Designing a minibinder against an M67 family peptidase

The site on this M67 family peptidase from Alphaproteobacteria posed a problem of mixed chemistry. Its helical stretch offered the nonpolar P64, L65 and L68, and nearby loops added M51, P53 and W104. Around them lay the basic R56, R59, R67, R69, K72 and R75 and the acidic E61 and E105. A binder had to cover the greasy surface without burying those charges unpaired. All structures and binding outcomes described here came from computational prediction, and none was measured.

Target sequence: MIVLTPAHLRQIVDLAEAAYPAECCGLLVGKASDTSDVDWRVARVEPSENMAPAGRNDRFEIDPLLRLRLQKELRDGAESVIGVYHSHPDGPAQPSLTDLENAWEPELIWLITSVNKGQAIQTTAHRLVEQALRFEDLPLRTSDWRQVPTRPPVDGLPSGE

Starting binder, 83 residues: SFLEAVLARNDPADLELIALTLRMLIHFMQQVEARAARNEREARSDPRVTRRQQRRNARENAGAMELYVTQFLAVLHFARNSP

Modelled complex:
């Protein structure tokens, strides 16, 4: 499961709607979680210019310098680049064959926002499995863990919420 | 060279950055190759595609290849100038 705050989800949704009819994209910075119910926690959203060629392409390309700068910035900390997000204008919130072919960092989590006629409809999460042969659905949840925990630690798990 | 200096230090974080850089370069090279293959396929006659559309497709594919080469060169420049 991957967890982000309502504010982070709102940011991604707003960026997806603002880019319509083009695809938006960016990177997710966060960390792996120690809890059994949560695998990843997003700490911040890093928007990217979409560097893909214009025209007949229905794909995105992250600014490679953003990716490299984040790798250097985060090298000694607890956070890392854990994911990528992009939008599907007038398409489903599901990975395409083009997404699979373009998945050159197989360890990243993928968030996809469907934007129908300029309105964001759904955001989903996915991960690559079997050495990038296919995408698998990953549970996505929002949590306002900074304001009020939804409940105390359930099974004595460390508080990462 | 920069790569030789980084490998001599054998710092895992530097090795991770080099690996990421190489994966990026391979990715952009693969995009250029895919566009070149599309150009060759579209240059062979497709009865469903007019000559005007073929020329438009060729220009779009050439523009796309130039963008991927530009991104490839930007990554190389970053790697050369990075400490």
């Amino acid at each position: 499961m991957i967890v982000l705050t309502p504010a982070h989800l709102r940011q991604i949704v707003d960026l997806a709607e603002a880019a319509y009819p083009a695809e938006c994209c960016g990177l997710l910075v966060g960390k792996a979680s120690d809890t059994s119910d949560v695998d990843w926690r997003v700490a911040r959203v890093e928007p990217s210019e979409n560097m893909a060629p214009a025209g007949r392409n229905d794909r995105f390309e992250i600014d490679p310098l953003l990716r490299l700068r984040l790798q250097k910035e985060l090298r000694d900390g607890a956070e890392s680049v854990i994911g990528v997000y992009h939008s599907h204008p007038d398409g489903p919130a599901q990975p395409s064959l083009t997404d699979l072919e373009n998945a050159w960092e197989p360890e990243l989590i993928w968030l996809i926002t469907s934007v129908n006629k300029g309105q964001a409809i759904q955001t989903t999460a996915h991960r690559l499995v079997e050495q990038a042969l296919r995408f698998e659905d990953l549970p996505l949840r929002t949590s306002d863990w900074r304001q009020v925990p939804t409940r105390p630690p359930v099974d004595g798990l460390p508080s990462g919420e | 060279s920069f790569l030789e200096a980084v490998l001599a230090r054998n710092d895992p974080a530097d090795l991770e950055l080099i690996a990421l850089t190489l994966r990026m370069l391979i990715h952009f090279m693969q995009q250029v190759e895919a566009r070149a293959a599309r150009n060759e396929r579209e240059a062979r006659s497709d009865p469903r595609v007019t000559r005007r559309q073929q020329r438009r497709n060729a220009r779009e594919n050439a523009g796309a290849m130039e963008l991927y080469v530009t991104q490839f060169l930007a990554v190389l420049h970053f790697a050369r100038n990075s400490p």

The starting binder met the site mainly with its second helix, which included L17, L20, M24 and H27, and its third, which included Y68, Q71 and F78. Each variant was made from and compared with the template, meaning the best design so far. All mutations were in the binder.

1. A to N at position 13 and L to R at position 17 gave a variant predicted to bind much more weakly than the template. Both positions lay in the second helix, where A13 had rested against target R75 and L17 against target Q71 and K72. The binder adopted a different pose, with N13 hydrogen bonding to target K72 and R17 finding no lasting partner. Arginine may have been a poor substitute for leucine so near a lysine, although the two mutations were not tested separately.

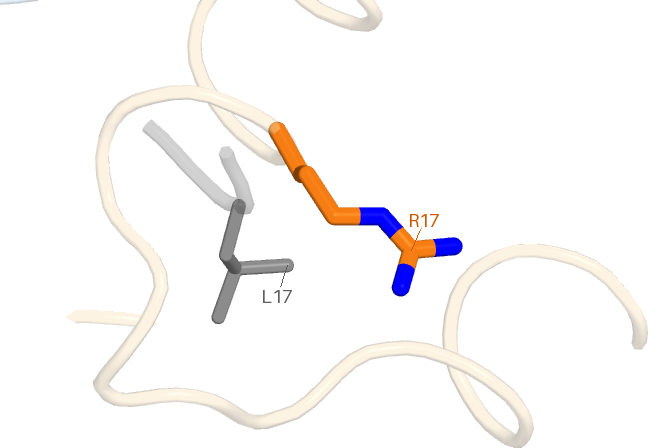
L to R at position 17, with the old binder laid onto the new pose, the old side chain gray and the new one orange; target residues, blue in these close-ups, were too distant to draw. The close-ups each come from a single predicted structure, whose polar contacts are dashed; the description keeps to bonds found in a majority of the models.

2. With D to Y at position 14 and L to I at position 20, the variant scored far below the template. D14 had formed a salt bridge with target R75, while L20 had nestled among target R67, L68, Q71, W104 and E105. No reliable pose emerged, so the new contacts were unknown. Isoleucine branches closer to the backbone than leucine and might have fitted that crowded spot badly, but the bulky tyrosine could also have been responsible.

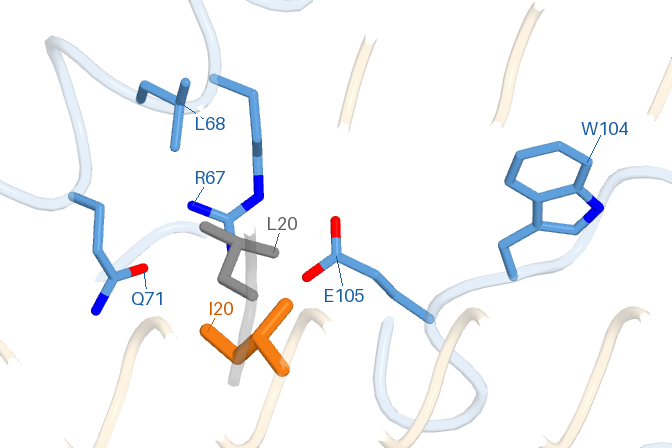
L to I at position 20, shown with target R67, L68, Q71, W104 and E105.

3. The variant carrying L to M at position 17 and Y to I at position 68 was predicted to bind more weakly. M17 kept the leucine's contacts with target Q71 and K72 and also reached target L68. In the third helix, I68 lost the tyrosine's hold on target P53, and binder A64 came away from that proline too. Aromatic rings stack well on proline, so losing the ring plausibly outweighed a new hydrogen bond from binder Q31 to target E61.

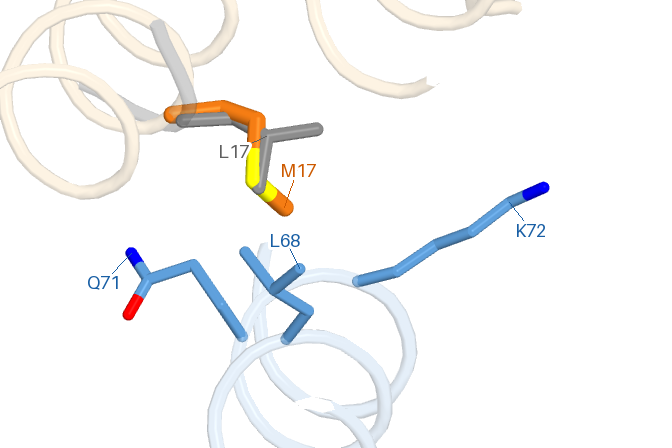
L to M at position 17, shown with target L68, Q71 and K72.

4. L to F at position 20, together with A to G at position 74, scored far below the template. F20 touched the same target residues as the leucine, and G74, like the alanine, only grazed target L65. Elsewhere, binder D11 and R23 lost their salt bridges to target R75 and E107, and binder H27 lost its hydrogen bond to target E61. Binder T21 gained contact with target L68, and binder R35 paired with target E61. The larger ring may have disturbed the fit, or glycine may have loosened the third helix.

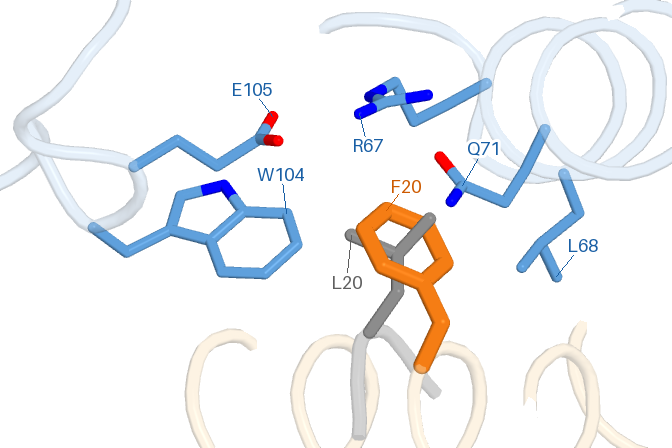
L to F at position 20, shown with target R67, L68, Q71, W104 and E105.

5. Predicted binding was weaker after M to Y at position 24 and N to W at position 61. Y24 lay against target P64, R67, L68 and W104, as the methionine had, while neither residue at binder position 61 engaged the target steadily. Binder H27 gained a hydrogen bond to target W104, and binder P83 met target K72. However, binder L17 and S82 lost their contacts with that lysine, and binder L20 left target E105. A rigid ring perhaps suited this enclosed position less well than flexible methionine.

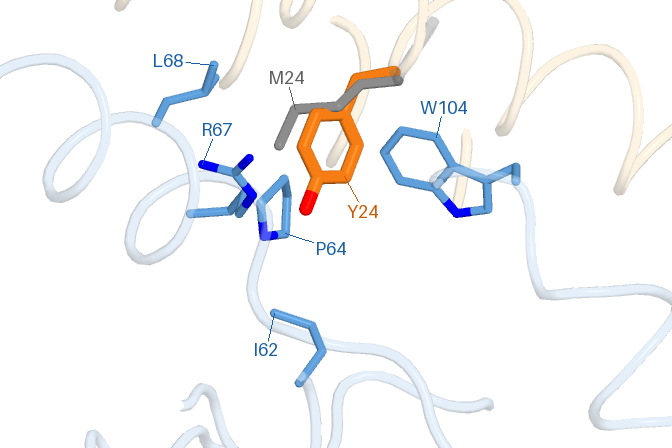
M to Y at position 24, shown with target I62, P64, R67, L68 and W104.

6. L to I at position 67 and Y to F at position 68 produced a variant that scored below the template. Both original side chains had leaned on target P53, and neither replacement kept a stable contact. Binder A64 also left the proline, and binder H27 no longer packed against target E61. Phenylalanine retained the ring, so aromatic character alone did not hold this patch together. The missing hydroxyl or the altered branching next door could have been the cause.

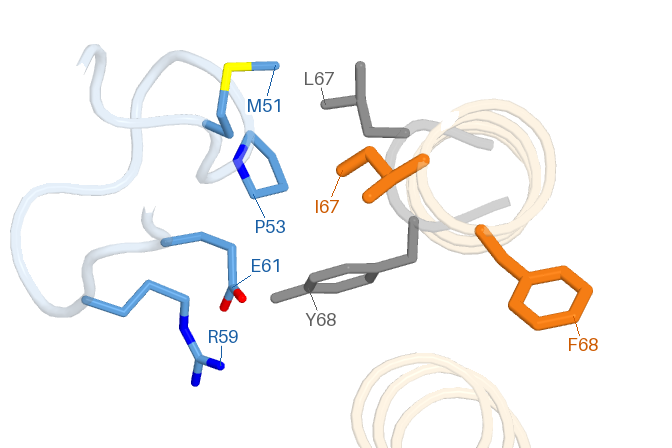
Y to F at position 68 and L to I at position 67, shown with target M51, P53, R59 and E61.

7. When L to R at position 17 was combined with F to Q at position 78, predicted binding became much weaker. L17 had lain against target Q71 and K72, and F78, late in the third helix, had covered target L65, L68 and K72. The variant could not be placed on the target with confidence. Both mutations put polar groups where hydrocarbon had been, which probably removed favorable nonpolar burial around target K72.

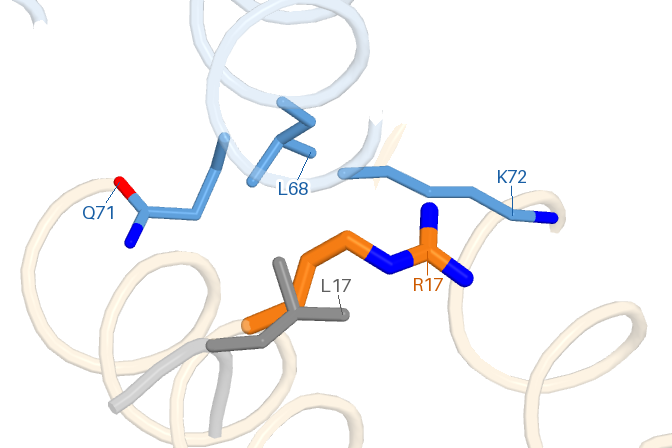
L to R at position 17, shown with target L68, Q71 and K72.

8. A variant with M to S at position 24 and H to L at position 27 scored far below the template. M24 had filled the space between target P64, R67, L68 and W104. H27 had packed against target E61 and W104 and hydrogen bonded to E61 and N102. The resulting pose was too uncertain to interpret. Serine was likely too small to replace methionine, and a leucine side chain could not supply histidine's hydrogen bonds.

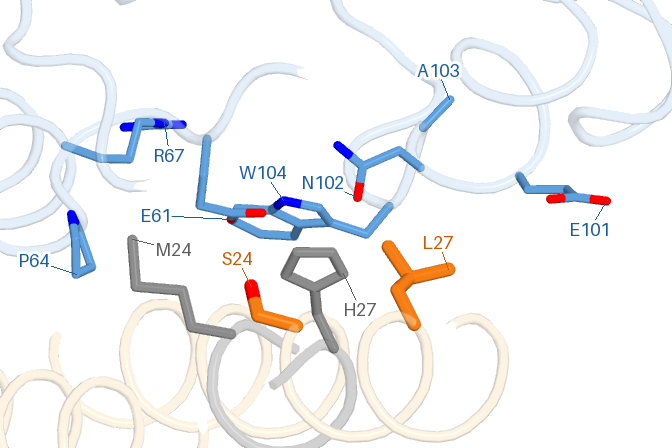
M to S at position 24 and H to L at position 27, with the variant laid onto the template's pose beside target E61, P64, R67, E101, N102, A103 and W104.

9. D to N at position 11 and D to E at position 14 gave a variant predicted to bind more tightly. D11, in the loop before the second helix, and D14, within that helix, had each formed a salt bridge with target R75. Neither N11 nor E14 made a persistent target contact, so the contacts did not explain the gain. Glutamate generally favors helices more than aspartate does, which may have helped. This variant became the template, and both mutations were carried forward.

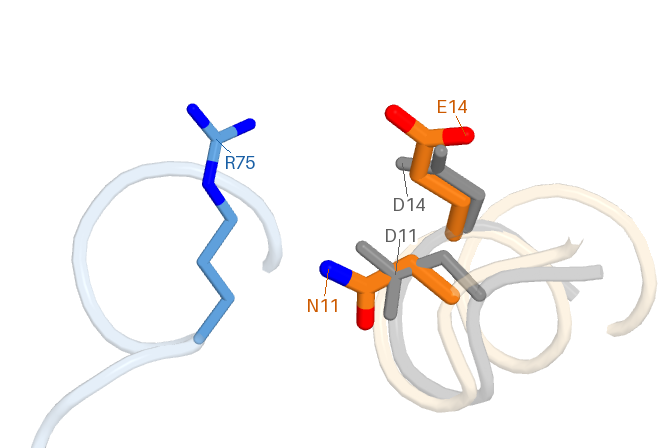
D to E at position 14 and D to N at position 11, shown with target R75.

10. H to V at position 27, paired with Q to I at position 71, scored far below the new template. H27 had hydrogen bonded to target E61 and packed against E61 and W104. Binder Q71, in the third helix, had hydrogen bonded to the backbone of target M51. No dependable pose was found. Neither new side chain could form hydrogen bonds, suggesting that extra hydrophobicity was a poor exchange for polar contacts beside these target loops.

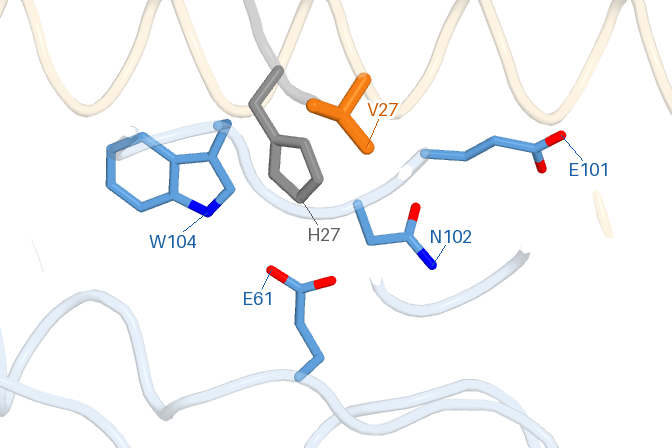
H to V at position 27, with the variant laid onto the template's pose beside target E61, E101, N102 and W104.

11. Much weaker binding was predicted for E to W at position 16 with S to M at position 82. E16, in the second helix, had only brushed target Q71, while S82, in the binder's tail, had hydrogen bonded to target K72. The variant had no well-defined pose. Large nonpolar side chains may have been ill suited to this polar rim, but the blame could not be assigned to either one.

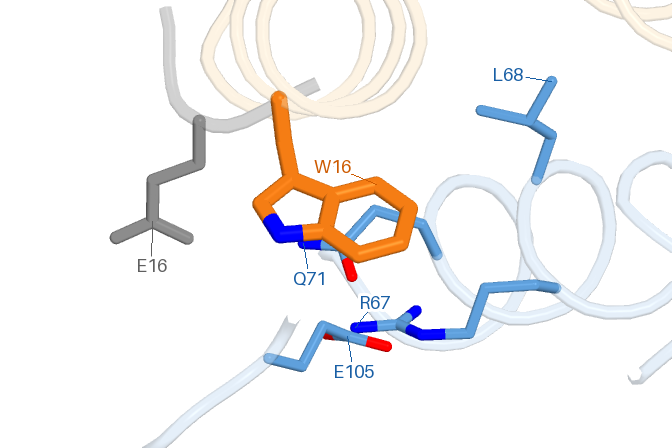
E to W at position 16, with the variant laid onto the template's pose beside target R67, L68, Q71 and E105.

12. Q to K at position 71 and F to Y at position 78 left the variant scoring far below the template. K71 traded the hydrogen bond to the target M51 backbone for a salt bridge with target E61 and packing on target P64. Meanwhile, binder H27 and F28 lost their contacts with that glutamate, so the lysine may have displaced them. Y78 still touched target L68 and K72 but no longer L65, perhaps because its hydroxyl was unwelcome on the nonpolar patch.

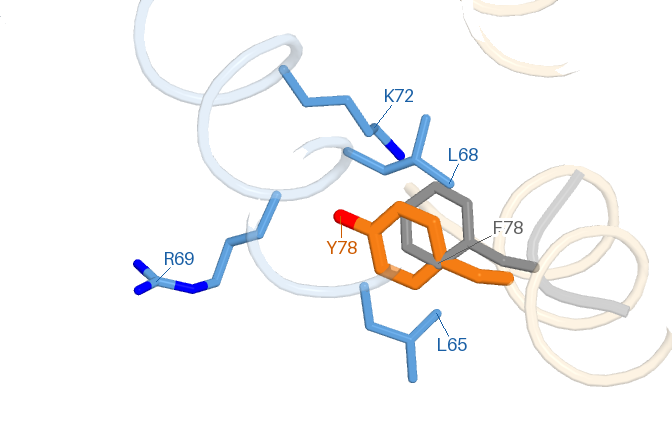
F to Y at position 78, shown with target L65, L68, R69 and K72.

13. The variant with A to V at position 64 and Y to W at position 68 was predicted to bind more weakly. V64 stayed against target P53, but W68 left the proline and merely skimmed target E61. Binder H27 and F28 lost contact with E61, while binder E60 gained a salt bridge to target R56. All the replacements for Y68 had lost the proline contact, hinting that tyrosine fitted best, though each had come with another mutation.

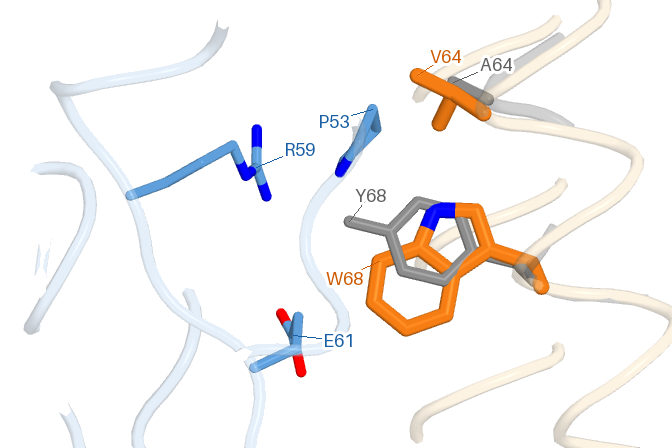
Y to W at position 68 and A to V at position 64, shown with target P53, R59 and E61.

14. Combining L to F at position 20 with Q to D at position 31 gave a variant that scored far below the template. L20 had occupied its niche between the target helix and W104, and Q31, further along the second helix, had lightly touched target R59 and N102. No trustworthy pose showed whether D31 could pair with that arginine. As with the earlier replacements of L20, a poor fit in the niche was possible but not isolated.

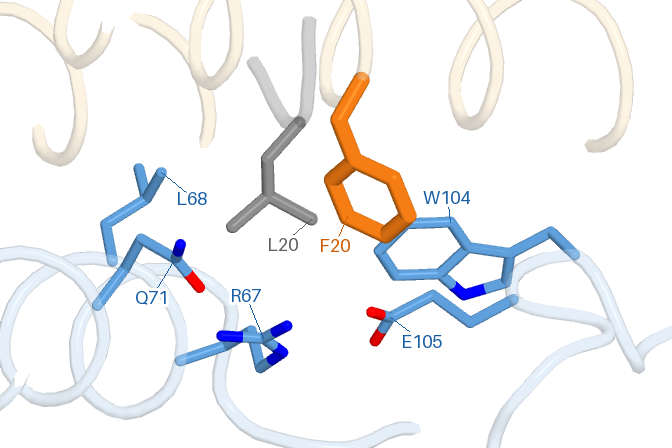
L to F at position 20, with the variant laid onto the template's pose beside target R67, L68, Q71, W104 and E105.

15. N to T at position 11 and E to R at position 16 gave a variant predicted to bind much more tightly. T11 packed against target R75, where N11 had made no steady contact. R16 lost the glutamate's faint touch on target Q71 and gained no regular partner. The pose shifted: binder N10 and the backbone of binder R9 hydrogen bonded to target K72, and binder E14 packed against it. Binder L17 left that lysine, and binder L20 left target R67 and L68. The closer engagement of K72 may have driven the gain, but neither mutation could be credited alone. Both were kept.

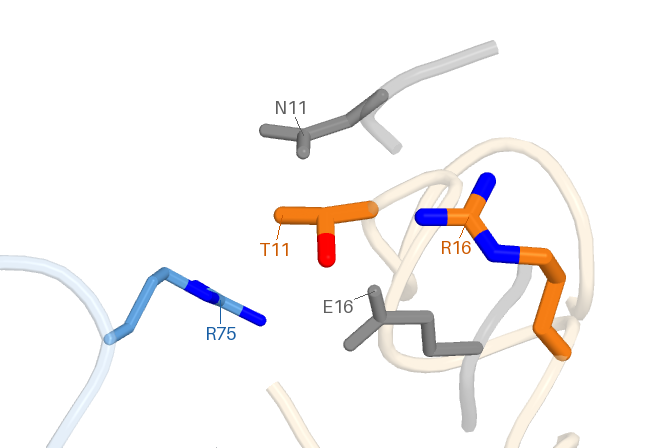
N to T at position 11 and E to R at position 16, with the old binder laid onto the new pose beside target R75.

Variant 15 was the best design overall, with a confidently modelled interface, and it scored far above the start. Its net mutations were D to T at position 11, D to E at position 14 and E to R at position 16.

Final binder: SFLEAVLARNTPAELRLIALTLRMLIHFMQQVEARAARNEREARSDPRVTRRQQRRNARENAGAMELYVTQFLAVLHFARNSP

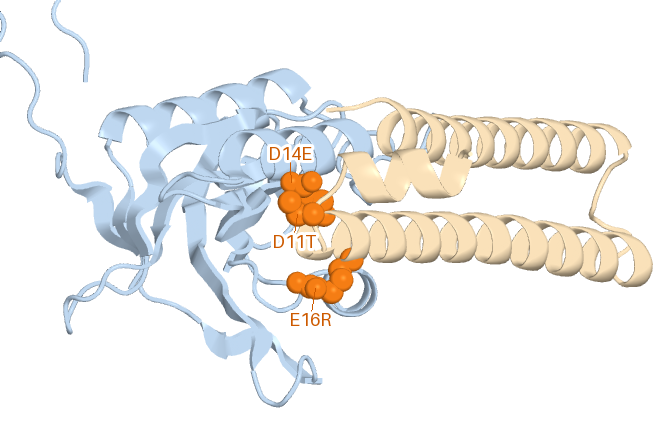
The final complex, with the target pale blue, the binder pale orange and the side chains that differed from the start as orange spheres.

The predictions favored a binder that kept its nonpolar core and met the basic rim with polar groups. In the final model, binder L17, I18, V75 and F78 covered target L68, with F78 also reaching target L65, R69 and K72. Binder L20, M24 and H27 lay against target W104, and binder A64, L67 and Y68 against target P53. Binder Y68 also hydrogen bonded to target E61, and binder Q71 packed on target M51 and P64. At the rim, binder T11 rested on target R75, the loop before it hydrogen bonded to target K72, and binder E14 formed salt bridges with both.

Because mutations always came in pairs, preferences at single positions remained inferences. The predictions favored leucine at binder positions 17 and 20, methionine at 24, tyrosine at 68 and phenylalanine at 78, along with polar histidine at 27 and glutamine at 71. They disfavored arginine at 17, a ring or altered branching at 20, aliphatic residues at 27, lysine or isoleucine at 71, added polarity at 78 and bulky aromatics at 14 and 16.